Side-chain substitutions in a nanobody modelled against a VbhA domain protein

The target is an antitoxin VbhA domain-containing protein from Pyrodictiaceae.

Target sequence: MRPWADPMARGIHPDPAVERAVREVRAVRERIGALLTLARRARAAGRGDEAERILDDFFEGRIGYETARKKLERLAEC

Starting nanobody, numbered sequentially along the chain: QVQLVESGGGLVQPGGSLRLSCAASGIIDSINYAGWYRQAPGKQRELVARSDHRGNTDYADSVKGRFTISRDNDKSTVYLQMNSLKPEDTAVYYCNILAVDRRSFTFDNSWGQGTQVTVSS

Modelled complex:
């Protein structure tokens, strides 16, 4: 049995802590999705191993989102 | 696709303890976000505890000092240790996990099925 859908999909979140948490989860999903899309492009360009190392750096907290994104964009070009 | 199995709920007396587990299956390298939520009958779901990919944690005011989120990346499992339980902690508890597979460059954001926690004498 599935528990339920994302609460923000219902549009009613009177508790500020719930609203903040849901917004943060959504933002994290969007950032991770963007990095993975770029990594897939880099793999298509033959640079998948390099993209994986950049993602490791990001997920281990060694670099931030903007740095990871720029590095992956460079790999996905050419 | 990541599937989550929650366990550890049950009936407990006030002042007691429970440990909830949320085991992720499927191909994942790491859990990048984990959150525990709860929903009592007739109430909205509320965040109980969360942990990000760096291990930073945050808790609802009503559970601070009593509940602890933790995880074991080797087992792909997230835990919620609940101590000093009160009747107002009675709810269905759900986990939410964002898990990444760096080899396929994919992620899944999944919810568990829920586990009932009941605190009563």
């Amino acid at each position: 049995m599935r528990p339920w859908a994302d609460p923000m999909a219902r549009g009613i979140h009177p508790d500020p802590a719930v609203e903040r948490a849901v917004r943060e989860v959504r933002a994290v999903r969007e950032r991770i999705g963007a990095l993975l899309t770029l990594a897939r492009r880099a793999r298509a360009a033959g640079r998948g191993d390099e993209a994986e190392r950049i993602l490791d750096d990001f997920f281990e907290g060694r670099i931030g989102y903007e740095t990871a994104r720029k590095k992956l964009e460079r790999l996905a070009e050419c | 696709q990541v599937q989550l199995v929650e366990s550890g709920g049950g009936l407990v007396q006030p002042g007691g303890s429970l440990r909830l587990s949320c085991a992720a299956s499927g191909i994942i390298d790491s859990i990048n976000y984990a959150g525990w939520y709860r929903q009592a009958p007739g109430k909205q779901r509320e965040l109980v505890a969360r942990s990000d990919h760096r291990g930073n944690t945050d808790y609802a005011d009503s559970v601070k000092g009593r509940f602890t989120i933790s995880r074991d990346n080797d087992k792909s499992t997230v835990y919620l240790q609940m101590n000093s339980l009160k009747p107002e902690d009675t709810a269905v508890y759900y986990c939410n996990i964002l898990a990444v597979d760096r080899r396929s460059f994919t992620f899944d954001n999944s919810w568990g099925q829920g586990t009932q926690v009941t605190v009563s004498s």

All structures and effects on binding described here are computed estimates, and none has been measured.

The first step changes the binder's tyrosine 33 to histidine in CDR1 and phenylalanine 107 to tyrosine in CDR3, with a predicted effect favorable for binding. Both keep their target partners: Val25 for position 33, and Arg29, Ile32, Gly33 and Leu36 for position 107. The pose shifts, bringing binder Phe105 against target Leu36 and breaking the salt bridge from binder Asp58 to target Arg20. Neither substitution can be credited alone, and the pair is carried forward as the reference.

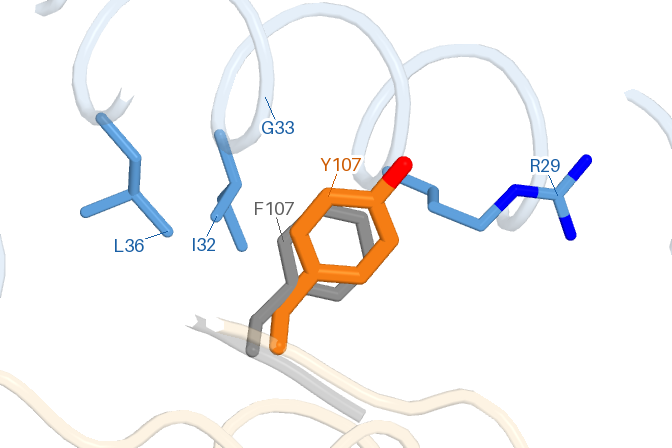
Phenylalanine 107 to tyrosine beside target Arg29, Ile32, Gly33 and Leu36, with the old side chain gray, the new one orange and target residues blue. Only one of the repeated predictions is pictured each time, with dashes for its possible hydrogen bonds; the text counts only contacts that most of the models share.

The second step changes leucine 98 to asparagine in CDR3, which, relative to the reference, is predicted to disfavor complex formation. Leucine packs against target Arg29 and Ile32, whereas the variant cannot be placed reliably. A short polar amide is probably a poor replacement on this greasy helical surface, and leucine stays.

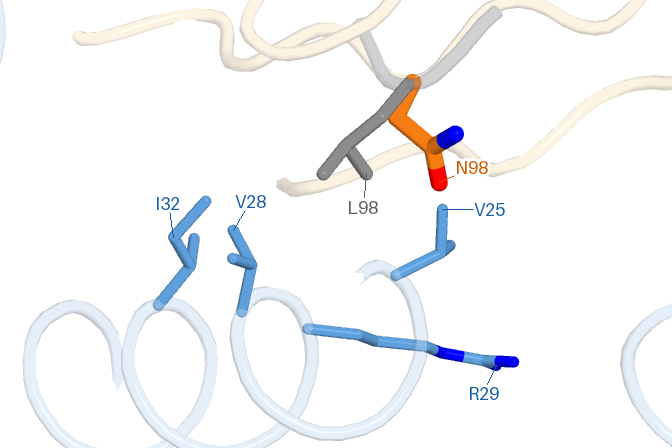
Leucine 98 to asparagine, with target Val25, Val28, Arg29 and Ile32.

With arginine 102 changed to tyrosine, also in CDR3, the modelled affinity decreases sharply. The arginine forms salt bridges with target Asp56 and Glu60 and lies against Phe59. Tyrosine has no positive charge to offer the acidic patch, which may explain why no dependable pose emerges. The substitution is dropped.

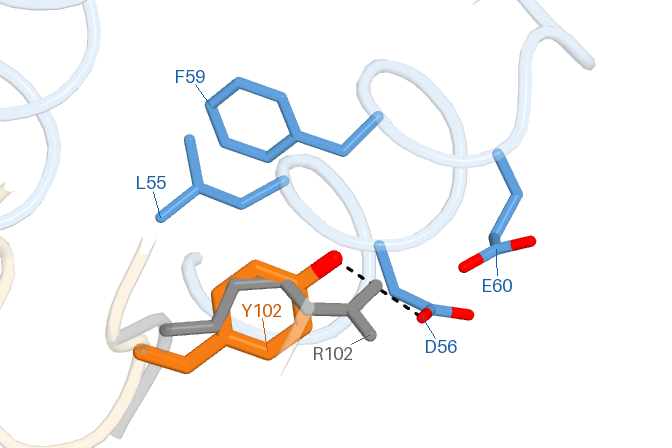
Arginine 102 to tyrosine, with target Leu55, Asp56, Phe59 and Glu60.

Changing leucine 98 to tyrosine is expected to make the nanobody bind much worse. The docking again becomes uncertain, so leucine is kept. Since both a small amide and a large ring fail to replace it, the site by target Arg29 and Ile32 seems to select for shape as well as nonpolar character.

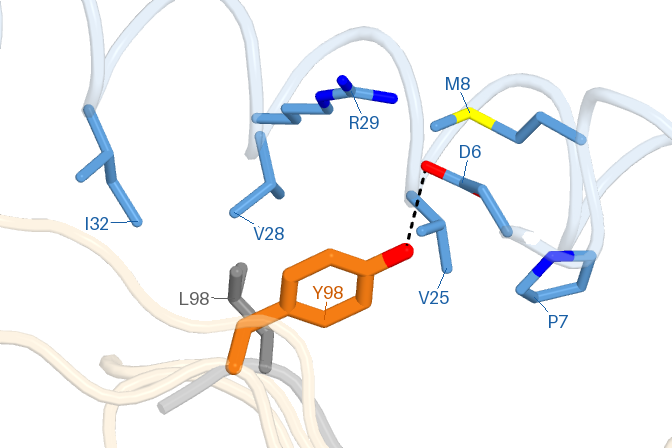
Leucine 98 to tyrosine, with target residues including Met8, Val28, Arg29 and Ile32.

The next step combines histidine 33 to tyrosine with histidine 53 to asparagine in CDR2, and its computed effect is unfavorable. In a shifted pose, Tyr33 rests on target Val28 instead of Val25. Asn53 trades a glancing contact with target Phe59 for packing on Phe58 and a hydrogen bond to its backbone. Despite other new contacts, binder Val100 leaves target Ile32, a possible cost. Neither substitution is retained.

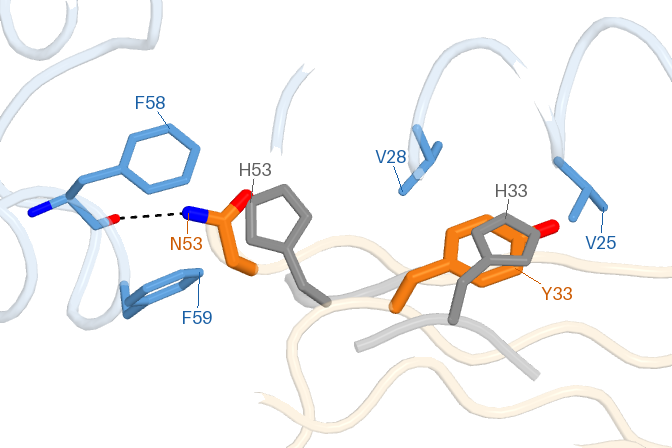
Histidine 33 to tyrosine and histidine 53 to asparagine, with target Val25, Val28, Phe58 and Phe59.

Leucine 98 to isoleucine, together with serine 104 to aspartate in CDR3, seems in the model to disfavor complex formation. Ile98 keeps target Arg29 but loses Ile32, while Asp104 gains a backbone hydrogen bond with target Arg43, which serine only brushes. Binder Asp58 also approaches the like-charged target Glu24. Poorer packing and repulsion could both contribute, and the reference stands.

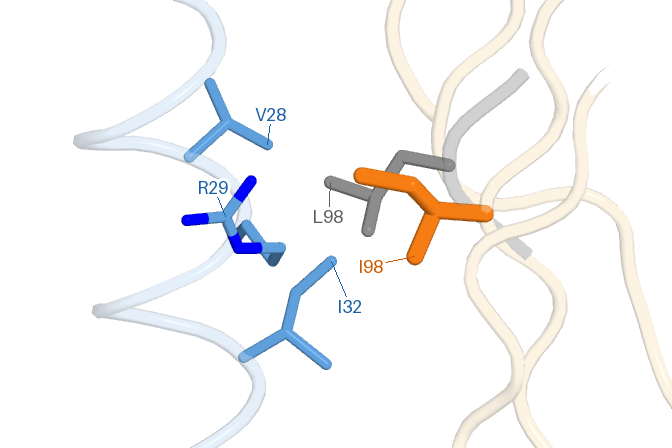
Leucine 98 to isoleucine, with target Val28, Arg29 and Ile32.

For leucine 98 to valine alone, predicted affinity falls steeply, and the variant is set aside without a trustworthy pose. Valine is nonpolar, but it is shorter than leucine and, like isoleucine, branches next to the backbone. It may be unable to reach across target Arg29 and Ile32.

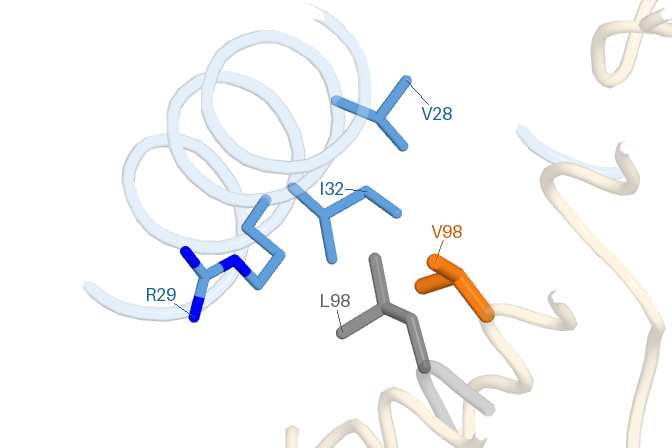
Leucine 98 to valine, with target Val28, Arg29 and Ile32.

Arginine 50 to lysine in CDR2, paired with tyrosine 107 to phenylalanine, is predicted to make the nanobody bind about as well as before. Lysine preserves the salt bridge to target Glu24, though not the packing on Ala21, and phenylalanine meets the same target residues as tyrosine. The charge at 50 thus appears transferable and the hydroxyl at 107 dispensable. The reference is unchanged.

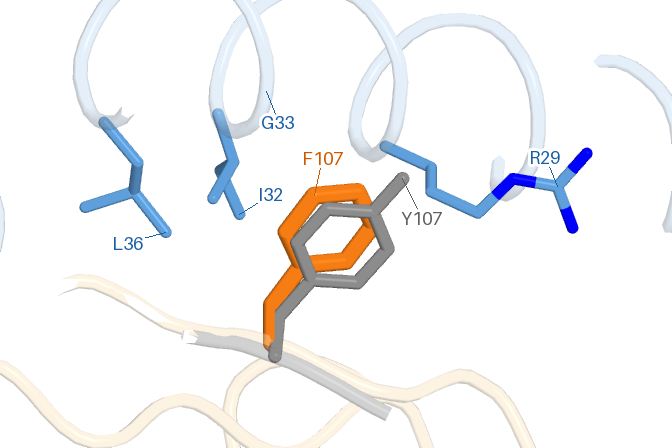
Tyrosine 107 to phenylalanine, with target Arg29, Ile32, Gly33 and Leu36.

The substitution of valine 100 to methionine in CDR3 has a strongly unfavorable predicted effect. Valine sits against target Ile32 and Phe59, while methionine yields no credible complex. The longer chain plausibly crowds a space suited to a compact group, and valine remains.

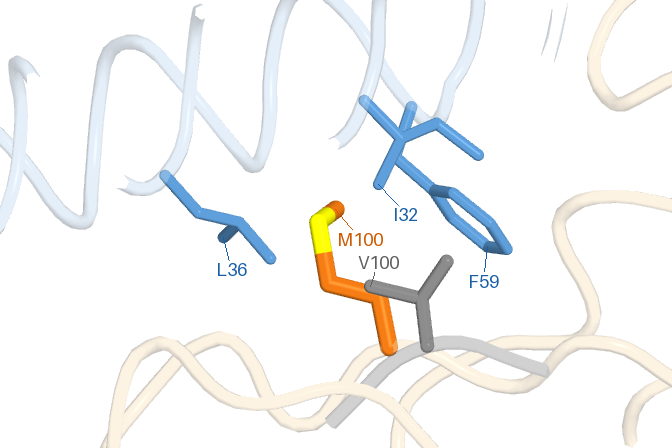
Valine 100 to methionine, with target Ile32, Leu36 and Phe59.

Relative to the reference, arginine 50 to asparagine with phenylalanine 105 to isoleucine is computed to disfavor the complex. Asn50 forfeits the salt bridge to target Glu24. In CDR3, Ile105 retains target Leu36, Arg40 and Arg43 but no longer reaches Ala39, Glu52 or Leu55, as the broad ring does. Either loss could account for the decline, and both substitutions are discarded.

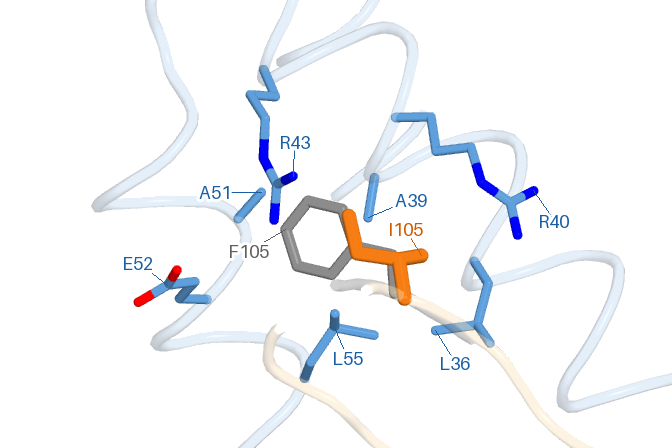
Phenylalanine 105 to isoleucine, with target residues including Leu36, Ala39, Arg40, Arg43 and Leu55.

When arginine 54 to tyrosine in CDR2 accompanies serine 104 to glycine, expected affinity decreases greatly and the pose becomes unreliable. The original residues only graze target Gly61 and Arg43, respectively, so their contacts do not explain the result. Glycine might loosen CDR3, but it is not tested alone. The pair is not kept.

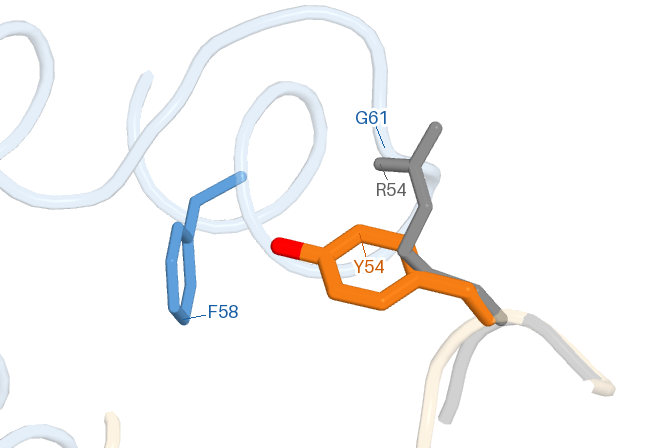
Arginine 54 to tyrosine, with the variant overlaid on the earlier pose beside target Phe58 and Gly61.

Changing asparagine 32 to glutamate in CDR1 makes the modelled nanobody bind worse. Glutamate keeps target Ile32 and adds Phe59 as the pose shifts. Placing a charge against these nonpolar side chains may cost more in lost hydration than the packing returns, and asparagine is retained.

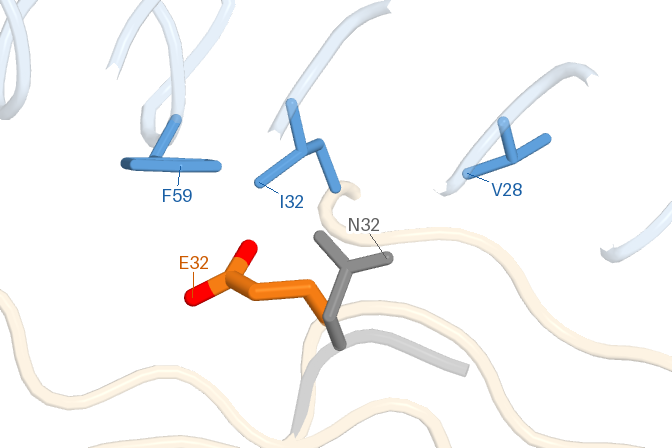
Asparagine 32 to glutamate, with target Val28, Ile32 and Phe59.

Histidine 53 to arginine and serine 104 to arginine together have a favorable predicted effect. Arg53 lies against target Phe59, which histidine scarcely reaches, whereas Arg104 remains at the fringe of target Arg43. The contacts point toward position 53, where a long side chain can cover the ring, although the substitutions are not separated. This variant becomes the reference.

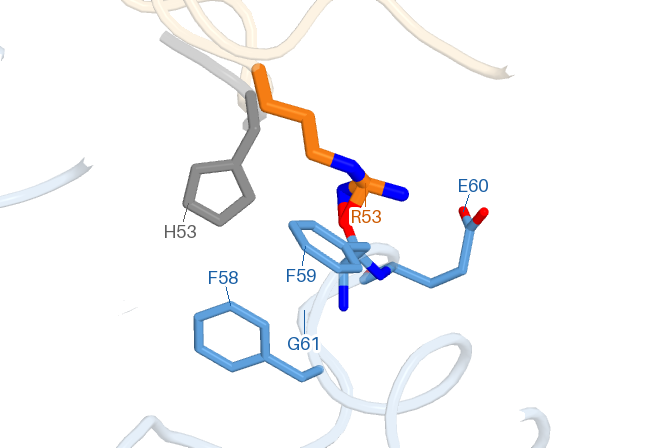
Histidine 53 to arginine, with target Phe58, Phe59, Glu60 and Gly61.

Arginine 53 to tryptophan with tyrosine 107 to tryptophan is predicted to disfavor complex formation strongly. Trp53 adds packing on target Phe58 and a hydrogen bond to the Phe59 backbone, but Trp107 loses target Ile32. Binder Tyr37, Arg50 and Asn109 also give up interactions with target Val18, Ala21 and Arg29, respectively. The bulky rings may prevent close seating, and neither is adopted.

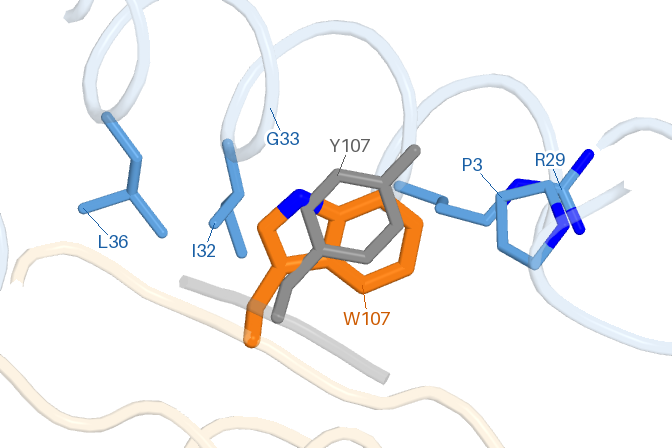
Tyrosine 107 to tryptophan, with target Pro3, Arg29, Ile32, Gly33 and Leu36.

With tyrosine 107 changed to valine, computed affinity increases. Valine keeps target Arg29 and Ile32 while releasing Gly33 and Leu36. Binder Leu98 now packs on target Val25 and Val28, and binder Arg102 gains a hydrogen bond to the backbone of target Glu52 while losing its bridge to Glu60. Although other contacts also lapse, the smaller residue apparently lets its neighbors settle more favorably. This is the new reference.

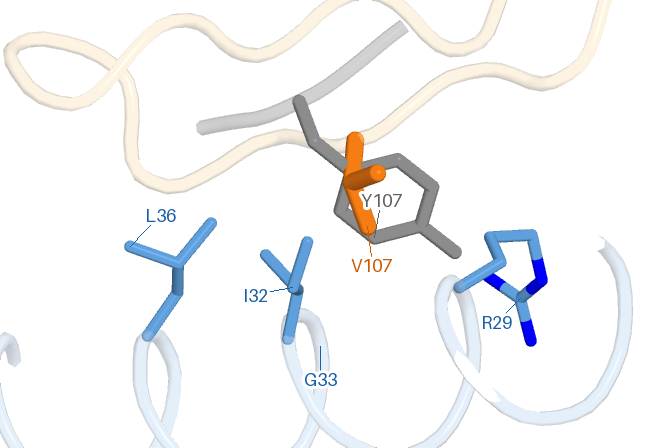
Tyrosine 107 to valine, with target Arg29, Ile32, Gly33 and Leu36.

Histidine 33 to phenylalanine with arginine 53 to phenylalanine is expected to make the nanobody bind no differently. Phe33 adds target Glu24 to the existing packing on Val25 and Val28. Phe53 stays on target Phe59 but cannot make the hydrogen bond that arginine now donates to the Phe58 backbone, and binder Trp111 leaves target Met8. Gains and losses may cancel, and the reference holds.

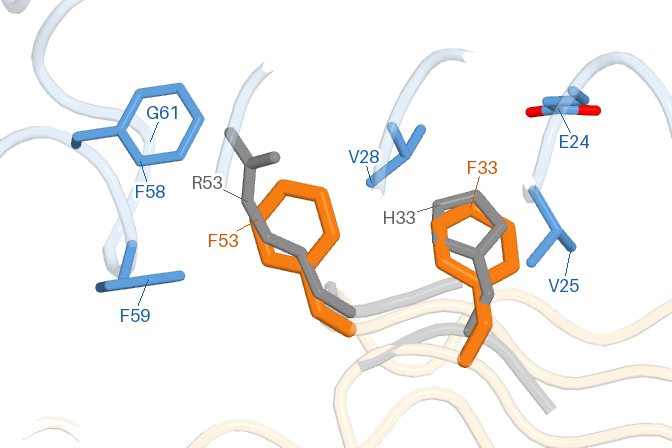
Histidine 33 to phenylalanine and arginine 53 to phenylalanine, with target Glu24, Val25, Val28, Phe58, Phe59 and Gly61.

On its own, histidine 33 to tyrosine is predicted to be neutral for binding, so histidine stays. Tyrosine keeps target Val28 and loses Val25, suggesting that the position tolerates different rings. This casts suspicion on Asn53 in the earlier pairing with Tyr33, although the background has since changed.

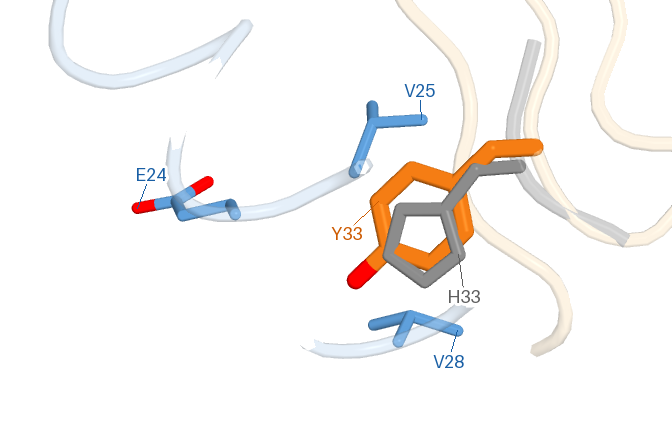
Histidine 33 to tyrosine, with target Glu24, Val25 and Val28.

Relative to the reference, arginine 53 to phenylalanine with valine 107 to histidine seems in the model to disfavor the complex strongly. Phe53 again keeps target Phe59 without the hydrogen bond. His107 reaches target Leu36, but binder Leu98 loses target Val25, and binder Arg102 exchanges target Glu52 for Glu60, partly undoing the rearrangement seen with valine. Because Phe53 is tolerated alongside Phe33, the polar ring at 107 is the likelier cause. Both are dropped.

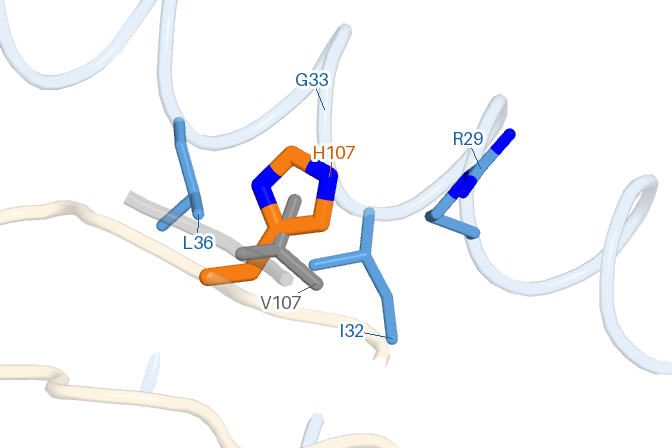
Valine 107 to histidine, with target Arg29, Ile32, Gly33 and Leu36.

For arginine 102 to tyrosine combined with asparagine 109 to arginine in CDR3, predicted affinity decreases markedly, and no reliable pose is found. Arg102 here bridges to target Glu52 and Asp56 and packs on Leu55 and Phe59, whereas Asn109 merely skims target Val25 and Arg29. The earlier result for Tyr102 alone suggests that it could suffice to explain the loss. The reference is retained.

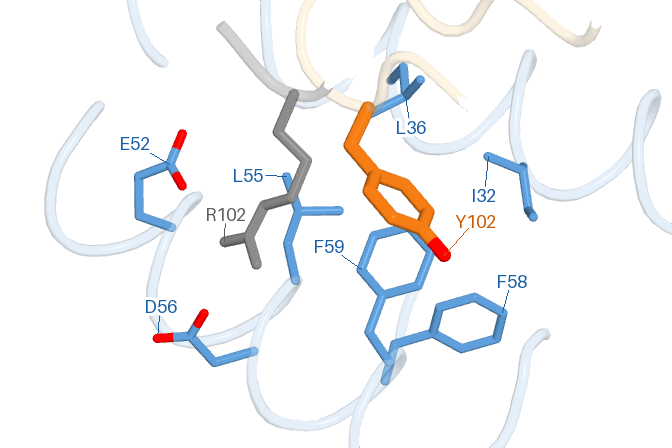
Arginine 102 to tyrosine, with the variant overlaid on the earlier pose near target Glu52, Leu55, Asp56 and Phe59.

The best design overall differs from the start by His33, Arg53, Arg104 and Val107. Its interface is modelled with confidence, and it is predicted to bind far better than the starting nanobody.

Final sequence: QVQLVESGGGLVQPGGSLRLSCAASGIIDSINHAGWYRQAPGKQRELVARSDRRGNTDYADSVKGRFTISRDNDKSTVYLQMNSLKPEDTAVYYCNILAVDRRRFTVDNSWGQGTQVTVSS

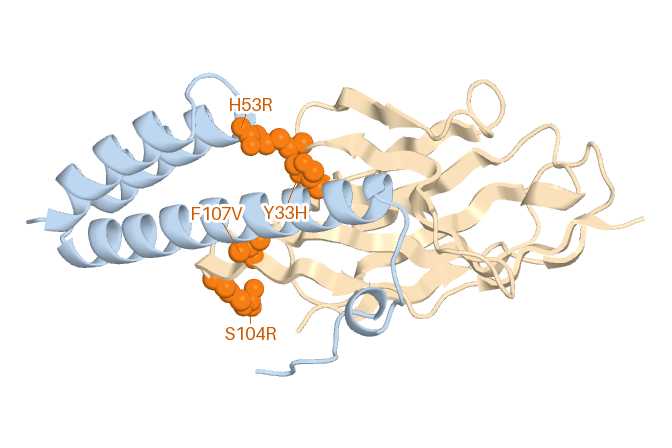
The final complex, with the target pale blue, the binder pale orange and side chains that differ from the start as orange spheres.

The predictions favor a binder whose CDR3 fits closely fitting nonpolar side chains against the target helix running through Val25, Val28, Arg29 and Ile32. Leucine is preferred at binder position 98 and valine at 100 and 107, although phenylalanine and tyrosine are workable at 107. Binder position 102 appears to need arginine for target Glu52 and Asp56. Less firmly, the models favor a broad ring at 105 against target Leu36, Ala39, Arg40 and Arg43, a positive charge at 50 opposite target Glu24, and arginine at 53 over target Phe59. Position 33 accepts several rings.

The same predictions argue against replacing binder Leu98, lengthening Val100, removing the charge at 102 or introducing glutamate at 32. Tryptophan and histidine at 107 are also suspect, though each is seen only in combination. Added contacts at a substituted residue are an unreliable guide on this target, where the fit of the surrounding side chains appears to matter as much.